# A nanobody against the alkaline shock protein YloU

The starting design was a 120-residue nanobody (VHH) that sat against a helix and an adjoining strand of its target, the alkaline shock family protein YloU from Pseudonocardia. All structures and outcomes here came from computation, not measurement, and real binding may differ.

Target sequence (possibly one domain of the protein): MPDVPDRAADVAAAVLAHPDIARLDGGPFGTVASYRPGRRRLLGVRIGAGDEPVELAVVVRLGTPLPQLAEELGAVVRGVLGPVPVEVTFSDVVSAPGPAAARPGGDRPDP

Starting nanobody: QVQLVESGGGLVQAGGSLRLSCAASGSSFRILLMGWYRQAPGKQREVVATSTSGGTTNYADSVKGRFTISRDNDKNTVDLQMNNLKPEDTADYYCRASVEIDDEAFTAYWGQGTQVTVSS

The predicted pose of the binder on its target:
């Protein structure tokens, strides 16, 4: 029974549902993160105070043009949190979309 | 690492039904969301249905009322019951899991896919 709403985890789950997102990361300086009970970090989502933008840092599969993807991810975040500004950092771009190559030789998440 | 194995695809006539199943295995992970995605030849991959560990479901508009996603958190499985299948449902269907690894990393894994062909 969670006693604290975990909005950052809700955002992360929604962002990861987008098929062009391979993973979340902390951005170039490791600063895009939320802190959870017990010293746990959630990399890739930072929900700021007041009117500060929500920050995302993501590793993406090559496919959708990045400006379009940023708009799509902004809409995803606002679907979870309501009308907030969203800043998206694309930390890396990885090879072609996954399961078209999911048969032998396909792309897969880095261990 | 997380591995996903899909099963249940095949050839079925329009109006028929299929049930897809996906099982996740591996170590040191917690699944936040599992779902089914599909890709028809020459098209982009699209979400079909997703389910969170808390039981929240989402469906693409094109499958609402015909497909039902169900999840077993104890077995780390997700099933997709597909009823009243139409030829436009023909695609490769992929299981995907969004996971938390070691309380720090959030990433997604894909299965290898299972083919569904709906003949008219």
């Amino acid at each position: 029974m969670p006693d604290v709403p975990d909005r950052a985890a809700d955002v992360a789950a929604a962002v990861l549902a987008h098929p062009d997102i391979a993973r979340l990361d902390g951005g170039p300086f490791g600063t895009v993160a939320s802190y959870r009970p017990g010293r746990r970090r959630l990399l890739g989502v930072r929900i700021g105070a007041g009117d500060e933008p929500v920050e995302l840092a993501v590793v993406v599969r090559l496919g959708t043009p990045l400006p379009q993807l940023a708009e799509e991810l902004g809409a995803v975040v606002r679907g979870v949190l309501g009308p907030v500004p969203v800043e998206v950092t694309f930390s890396d771009v990885v090879s072609a979309p996954g399961p078209a190559a999911a048969r032998p030789g396909g792309d897969r998440p880095d261990p | 690492q997380v591995q996903l194995v899909e099963s249940g695809g095949g050839l079925v006539q329009a109006g028929g039904s299929l049930r897809l199943s996906c099982a996740a295995s591996g170590s040191s992970f917690r699944i936040l969301l599992m779902g089914w995605y599909r890709q028809a030849p020459g098209k982009q991959r699209e979400v079909v249905a997703t389910s969170t560990s808390g039981g929240t479901t989402n469906y693409a508009d094109s499958v609402k009322g015909r497909f039902t996603i169900s999840r077993d958190n104890d077995k780390n499985t997700v099933d997709l019951q597909m009823n009243n299948l139409k030829p436009e449902d023909t695609a490769d269907y992929y299981c995907r899991a969004s996971v938390e690894i070691d309380d720090e990393a959030f990433t997604a894994y894909w299965g290898q896919g299972t083919q569904v062909t709906v003949s008219s």

Numbering runs sequentially along each chain, without an antibody scheme. The binder's CDR1 residues Leu32 and Leu33 rested on the target's helical Ala13 and Ala17, while framework Tyr37 and Trp110 met target Pro19. In CDR3, Arg96 hydrogen-bonded to the target backbone at Leu16, Ala17, His18 and Ile21. Binder Phe106 lay against target Ala12, Leu16, Leu24 and Leu42, and its backbone and that of Ala108 paired with the target strand at Leu24 and Ala22. Binder Glu100 and Asp103 formed salt bridges with target Arg36 and Arg40, respectively.

Each trial altered the incumbent, meaning the best design so far, and was compared with it.

## CDR3 and the neighbouring loops

Trial 1. With G54S and F106Y in place, predicted binding stayed about level. Ser54, in CDR2, only grazed target Asp10. In a shifted pose, Tyr106 kept its contacts with target Leu24 and Leu42 and hydrogen-bonded to Arg36, but left Ala12 and Leu16. The polar gain may have offset the lost packing. The starting design remained the incumbent.

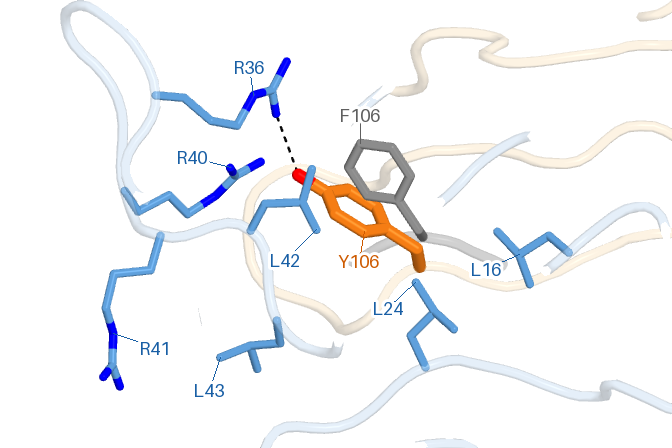
F106Y near target Leu16, Leu24, Arg36 and Leu42, with the old side chain gray, the new one orange and target residues blue. Throughout, dashed lines are the polar contacts of just the one model drawn; a bond that most other predictions lack is treated as absent in the text.

Trial 2. The S98D and T107D variant was predicted to bind less tightly than the incumbent. Binder Ser98 had touched target Leu16, and Thr107 had lain against Arg23 while hydrogen-bonding to the Ala22 backbone. The variant could not be placed reliably. Burying a charge beside leucine is one plausible cost, though either aspartate could have been responsible.

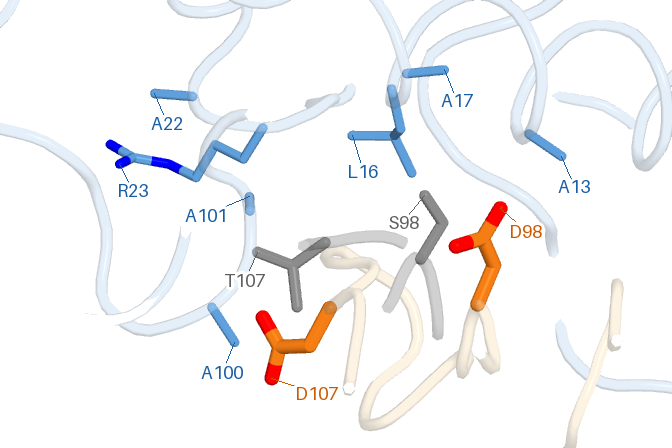
S98D and T107D with target Leu16, Ala22 and Arg23.

Trial 3. The G54S and E100N variant probably bound about equally well, according to the prediction, and was not kept. Neither Ser54 nor Asn100 held a steady contact, so the salt bridge to target Arg36 was gone. As the pose moved, binder Arg45 reached target Pro19, while Phe106 left Ala12 and Leu24. The bridge therefore seemed dispensable.

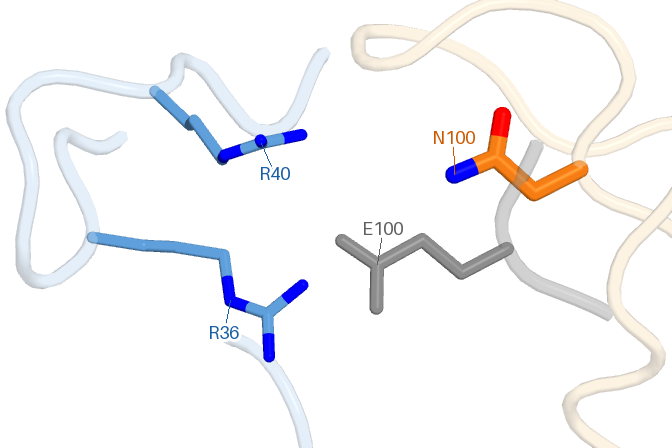
E100N with target Arg36 and Arg40.

Trial 4. Where R30P and R96W were made, predicted affinity slipped, and no dependable pose emerged. Arg30, in CDR1, had had no steady partner, whereas Arg96 had bonded to the backbone at the end of the target helix. Tryptophan cannot reproduce arginine's spread of hydrogen-bond donors, although the proline might also have distorted CDR1.

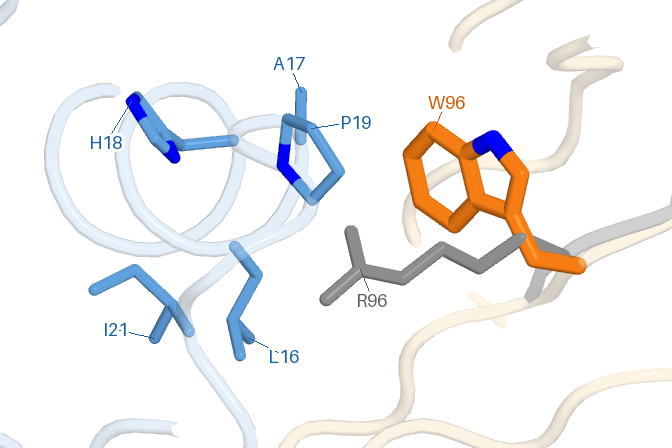
R96W laid onto the earlier design's pose, beside target Leu16, Ala17, His18, Pro19 and Ile21.

Trial 5. Carrying G54S and S98A, the binder was predicted to bind far more readily, and it became the incumbent. Ser54 again had no steady contact, and Ala98 sat on target Leu16 as serine had. The pose shifted so that binder Leu33 added target Ala13, while Arg96 gave up its bonds to Ala17 and His18 and Phe106 left Leu16. A methyl group plausibly suits a leucine neighbour better than a hydroxyl does, but neither substitution was tested alone, and the contacts did not explain so large a gain.

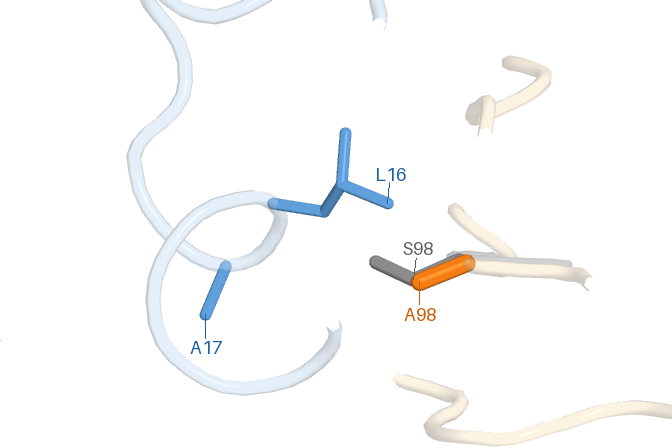
S98A beside target Leu16 and Ala17.

## The helix end and the strand

Trial 6. With R96N and E100D in place, predicted binding fell sharply, leaving no trustworthy pose. In the incumbent, Arg96 bonded to the backbone of target Leu16 and Ile21, while Glu100 merely brushed Arg40 and Leu42. Asparagine can donate hydrogen bonds, but it may have been too short to reach that backbone.

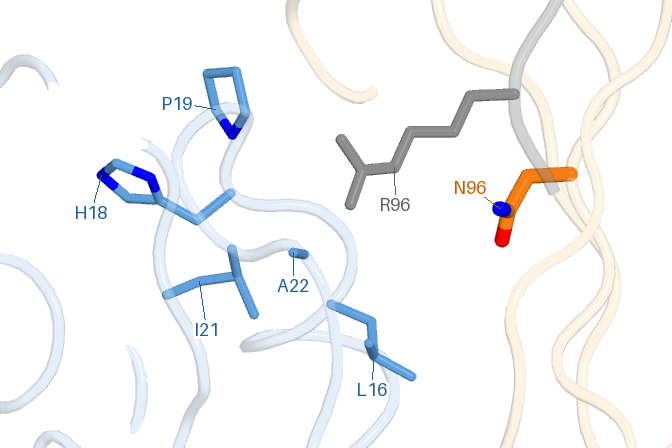
R96N with target Leu16, His18, Pro19 and Ile21.

Trial 7. The R96F and T107W variant was expected to bind far less tightly than the incumbent, and its position on the target was unresolved. Phenylalanine offered no donors to replace those of Arg96. Binder Thr107 had only skimmed target Leu16, Ala22 and Arg23, and a bulky indole there may have crowded the strand.

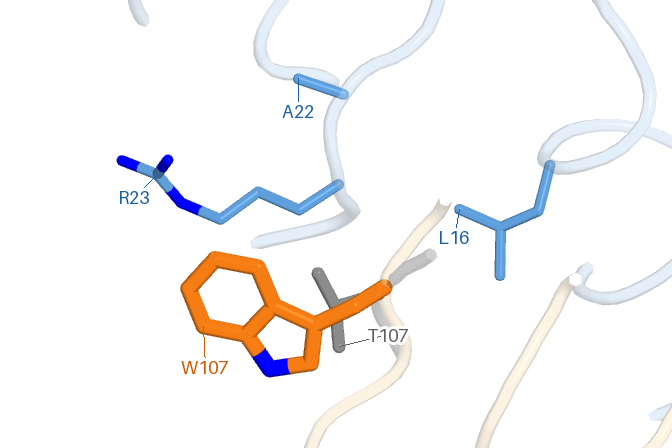
T107W near target Leu16, Ala22 and Arg23.

Trial 8. The F106Y and A108K variant was modelled as binding far worse, with no credible pose. Binder Phe106 had covered target Ala9, Ala12, Leu24 and Leu42, and Ala108 had sat lightly by Leu16 and Ala22. Tyrosine had been tolerated in trial 1, so a long, charged lysine in this nonpolar spot was the likelier problem, though it was not tested separately.

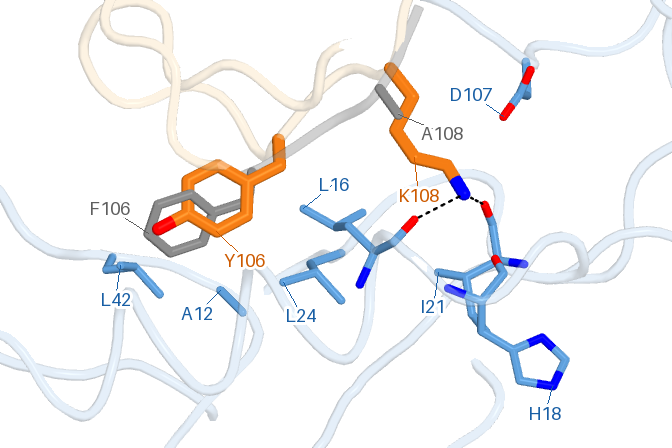
F106Y and A108K among target Ala12, Leu16, His18, Ile21, Leu24 and Leu42.

## CDR1 and the nonpolar face

Trial 9. Where L33R and T107V were made, predicted affinity dropped steeply. Binder Leu33 had packed against target Ala13 and Ala17, but Arg33 only glanced off these and Ala14. Val107 settled on target Arg23, and the altered pose gave binder Glu104 a salt bridge to Arg40. Those gains apparently could not compensate, perhaps because an alanine surface offers a charged side chain so little.

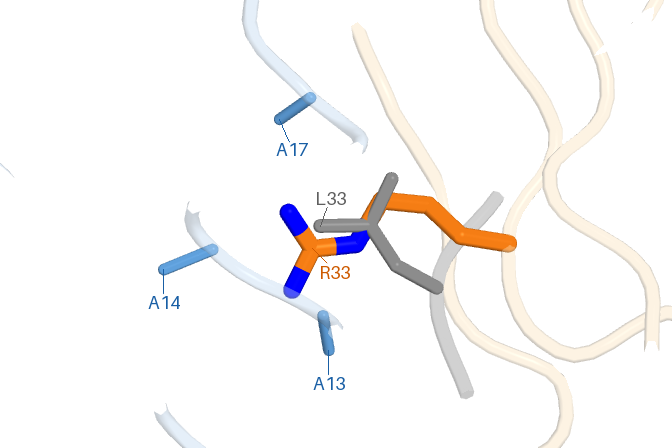
L33R over target Ala13, Ala14 and Ala17.

Trial 10. Bearing L32V and L33P, the binder was predicted to bind much less readily and could not be positioned with confidence. Both leucines had touched target Ala13, and Leu33 also Ala17. Valine has less reach, and proline has no backbone NH, so the pair may have both thinned the contact and bent CDR1.

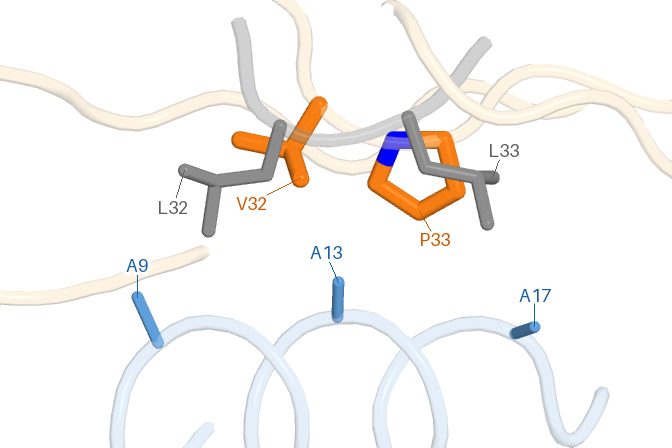
L32V and L33P near target Ala9, Ala13 and Ala17.

Trial 11. With L32M and R96F in place, predicted binding fell a long way, and the pose was again uncertain. Methionine is usually a mild replacement for a leucine like the one on target Ala13. Losing Arg96's bonds to the target backbone seemed the more probable cause, in line with the earlier substitutions there.

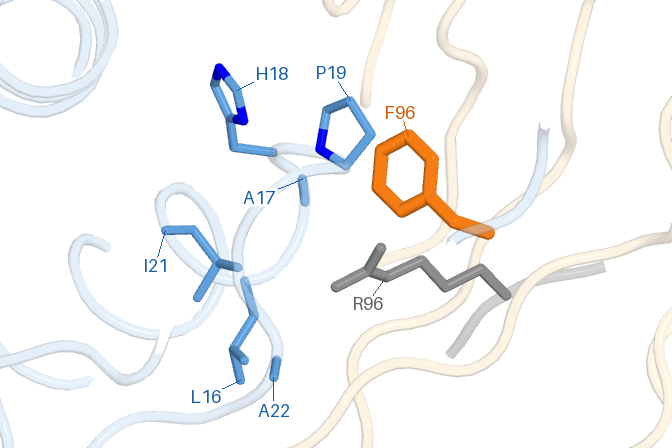
R96F with target Leu16, Ala17, His18, Pro19 and Ile21.

Trial 12. The F106D and A108Q variant was computed to bind far less tightly than the incumbent, and no reliable complex resulted. Aspartate put a charge where the ring had covered the target's alanines and leucines, and glutamine added polar bulk beside target Leu16 and Ala22. Either could have spoiled the fit along the strand.

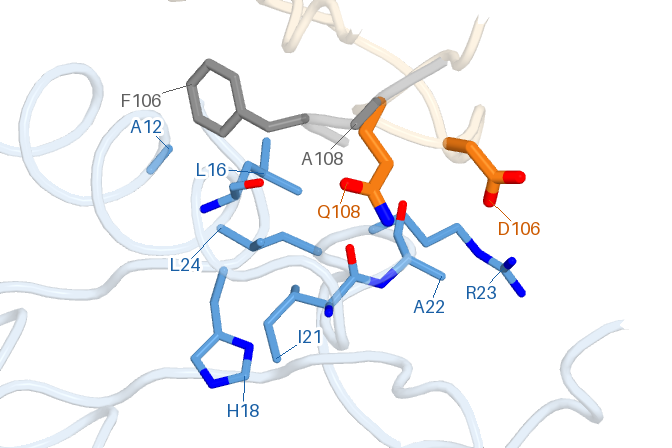
F106D and A108Q laid onto the earlier design's pose, near target Ala12, Leu16, Ala22 and Leu24.

## The CDR3 tip and its flanking contacts

Trial 13. The D103G and F106Y variant probably bound better, by the prediction, and became the incumbent. Binder Asp103 had no steady partner by then, and Gly103 lightly touched target Arg40, Arg41 and Leu42. Although the pose moved, Tyr106 kept the same nonpolar partners as phenylalanine and the backbone bond to Leu24. Glycine may have eased the turn of the loop, but the contacts did not show which substitution helped.

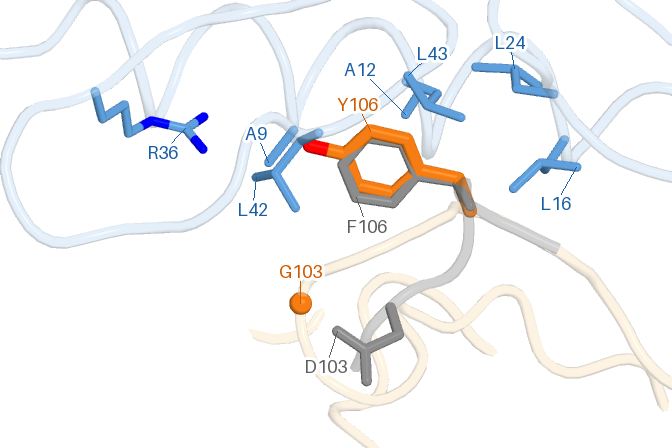
D103G and F106Y with target Ala9, Ala12, Leu24 and Leu42.

Trial 14. Where L33W and Y106A were made, predicted affinity sank heavily. Trp33 kept target Ala13 and Ala17, added Leu16 and hydrogen-bonded to the Ala13 backbone. Ala106 retained the backbone bond to target Leu24 but lost all the ring's packing. This suggested that strand pairing could not stand in for the aromatic group, though the tryptophan may also have contributed by displacing the binder.

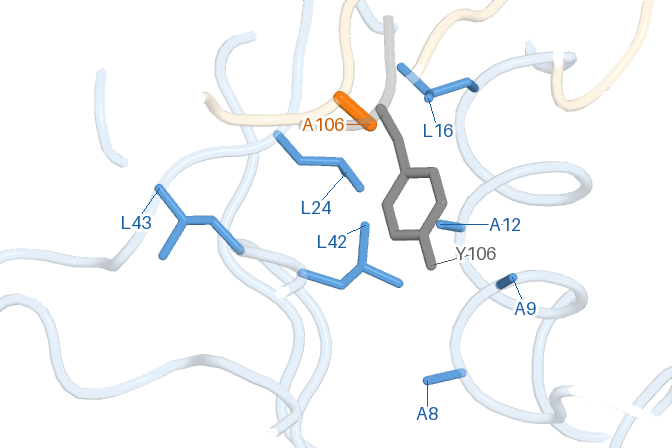
Y106A facing target Ala9, Ala12, Leu24 and Leu42.

Trial 15. Given R30S and G103D, the binder was expected to bind less readily. Ser30 lost arginine's faint touch on target Ala9, and Tyr106 also left that residue as the pose shifted. The restored Asp103 formed a salt bridge with target Arg40, and binder Arg96 gained backbone bonds, yet the design still fared worse. A preference for glycine in the loop would fit this, but R30S clouded the comparison.

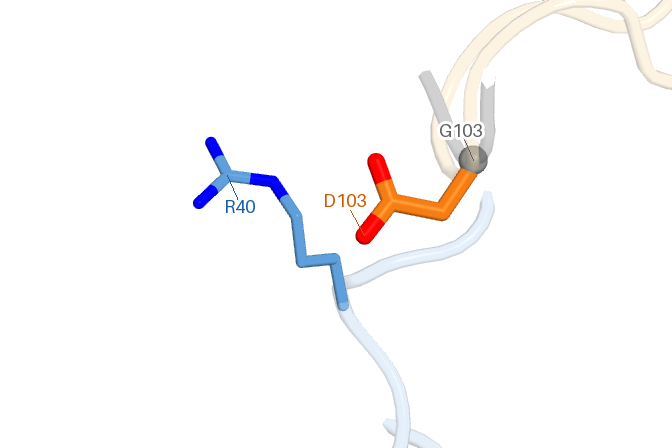
G103D beside target Arg40, with the old binder laid onto the new pose.

Trial 16. With L33I and E100T in place, predicted binding fell. Ile33 held target Ala13 but lost Ala17, and Thr100 lost glutamate's packing against target Leu42. The shifted pose restored binder Ala108's backbone bond to Ala22 while taking Tyr106 off Ala9. Isoleucine branches closer to the backbone than leucine and may have spanned the helix less well, though either lost contact could have mattered.

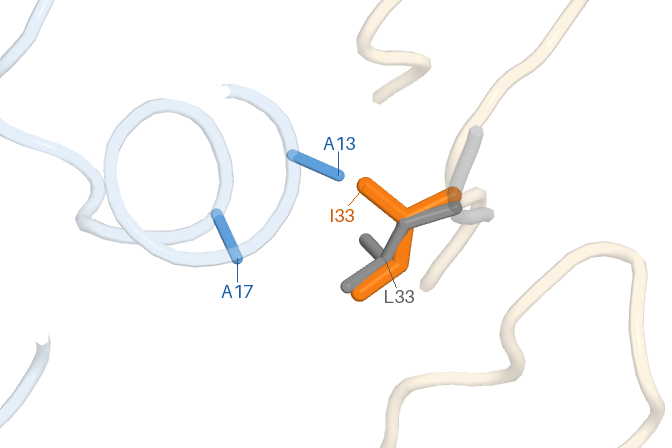
L33I against target Ala13 and Ala17.

Trial 17. The L32D and G103R variant was predicted to bind far less tightly than the incumbent. Asp32 lost leucine's contact with target Ala13, and Arg103 lay against target Arg40, bringing like charges together. Binder Glu100 gained a bridge to Arg40, but Tyr106 traded Ala9 and Leu24 for Leu16. Both new charges looked poorly matched to their surroundings.

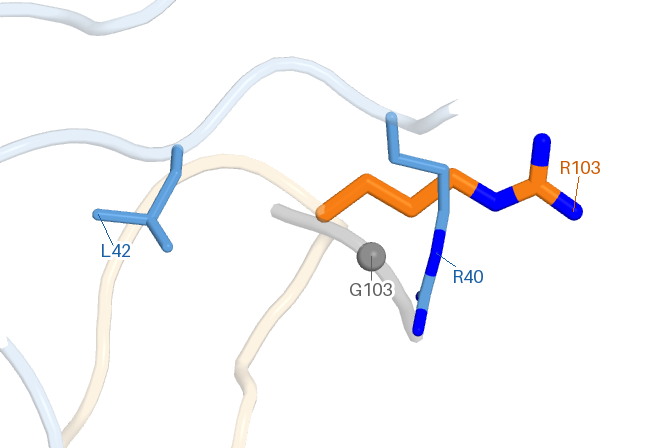
G103R near target Arg40 and Leu42.

Trial 18. The R96N and G103A variant came out of the modelling as a far weaker binder, with no convincing pose. Gly103 had only brushed the target around Arg40, though alanine could have stiffened the turn. As in trial 6, asparagine was probably too short to keep Arg96's bonds to target Leu16 and Ile21.

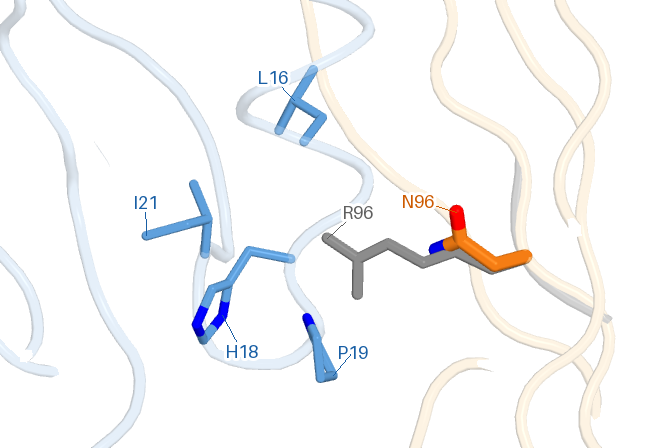
R96N laid onto the earlier design's pose, with target Leu16, His18, Pro19 and Ile21.

Trial 19. Where E100D and I101P were made, predicted affinity climbed, and the variant became the incumbent. Asp100 exchanged glutamate's packing on target Leu42 for a salt bridge with Arg40. Pro101, like isoleucine before it, had no steady contact, but may have helped shape the loop. In the new pose, binder Leu32 gained target Ala12, Thr52 gained Ala13 and Arg96 regained its bond to Ala17, while Tyr106 stopped packing on Ala9, Ala12 and Leu24. The two substitutions' contributions could not be separated.

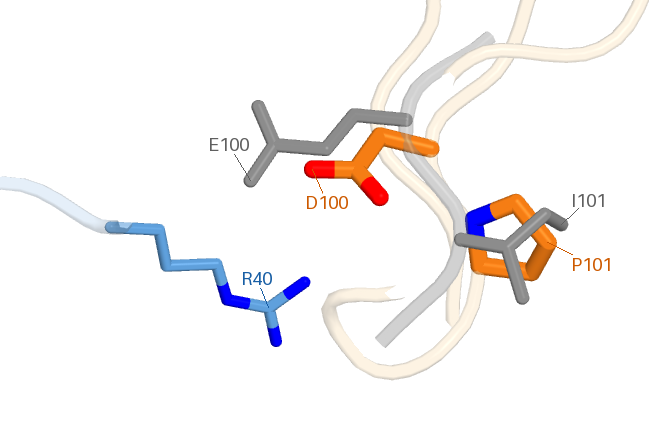
E100D and I101P near target Arg40, with the old binder laid onto the new pose.

## The whole interface

The best design overall came from trial 19 and carried G54S, S98A, E100D, I101P, D103G and F106Y. It was predicted to bind far better than the start, with a confidently modelled interface.

Final nanobody: QVQLVESGGGLVQAGGSLRLSCAASGSSFRILLMGWYRQAPGKQREVVATSTSSGTTNYADSVKGRFTISRDNDKNTVDLQMNNLKPEDTADYYCRAAVDPDGEAYTAYWGQGTQVTVSS

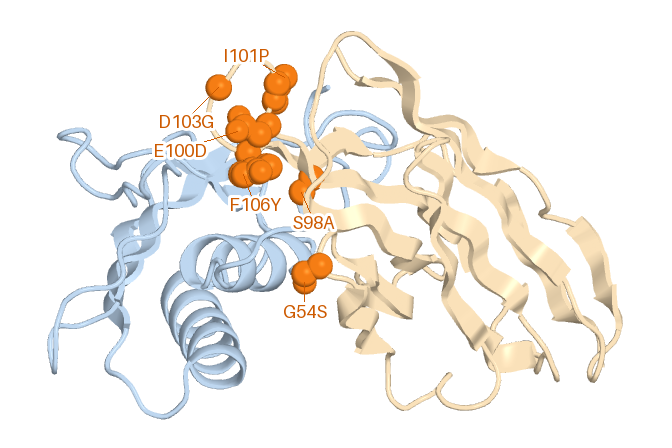
The final complex, with the target pale blue, the binder pale orange and side chains that differ from the start shown as orange spheres.

Since substitutions always came in pairs, the preferences at single positions remained inferences. The predictions most consistently favored arginine at binder position 96, donating hydrogen bonds to the target backbone from Leu16 to Ile21. Every variant that replaced it lost a reliable pose.

They also favored nonpolar cover for the target helix, with leucines at binder positions 32 and 33 over Ala12, Ala13 and Ala17, and a small alanine at 98 against Leu16. Position 106 did best with an aromatic ring near the target's leucines and its backbone paired to Leu24. Beside it, Thr107 and a small Ala108 followed the target strand, while framework Tyr37 and Trp110 covered target Pro19.

At the CDR3 tip, the favored combination was Asp100 facing target Arg40, with Pro101 and Gly103, although a salt bridge to Arg40 did not by itself ensure better predicted binding. The changes to avoid, on these predictions, were charges on the alanine and leucine surfaces, bulky residues at 107 or 108, loss of the ring at 106, and a positive charge beside target Arg40.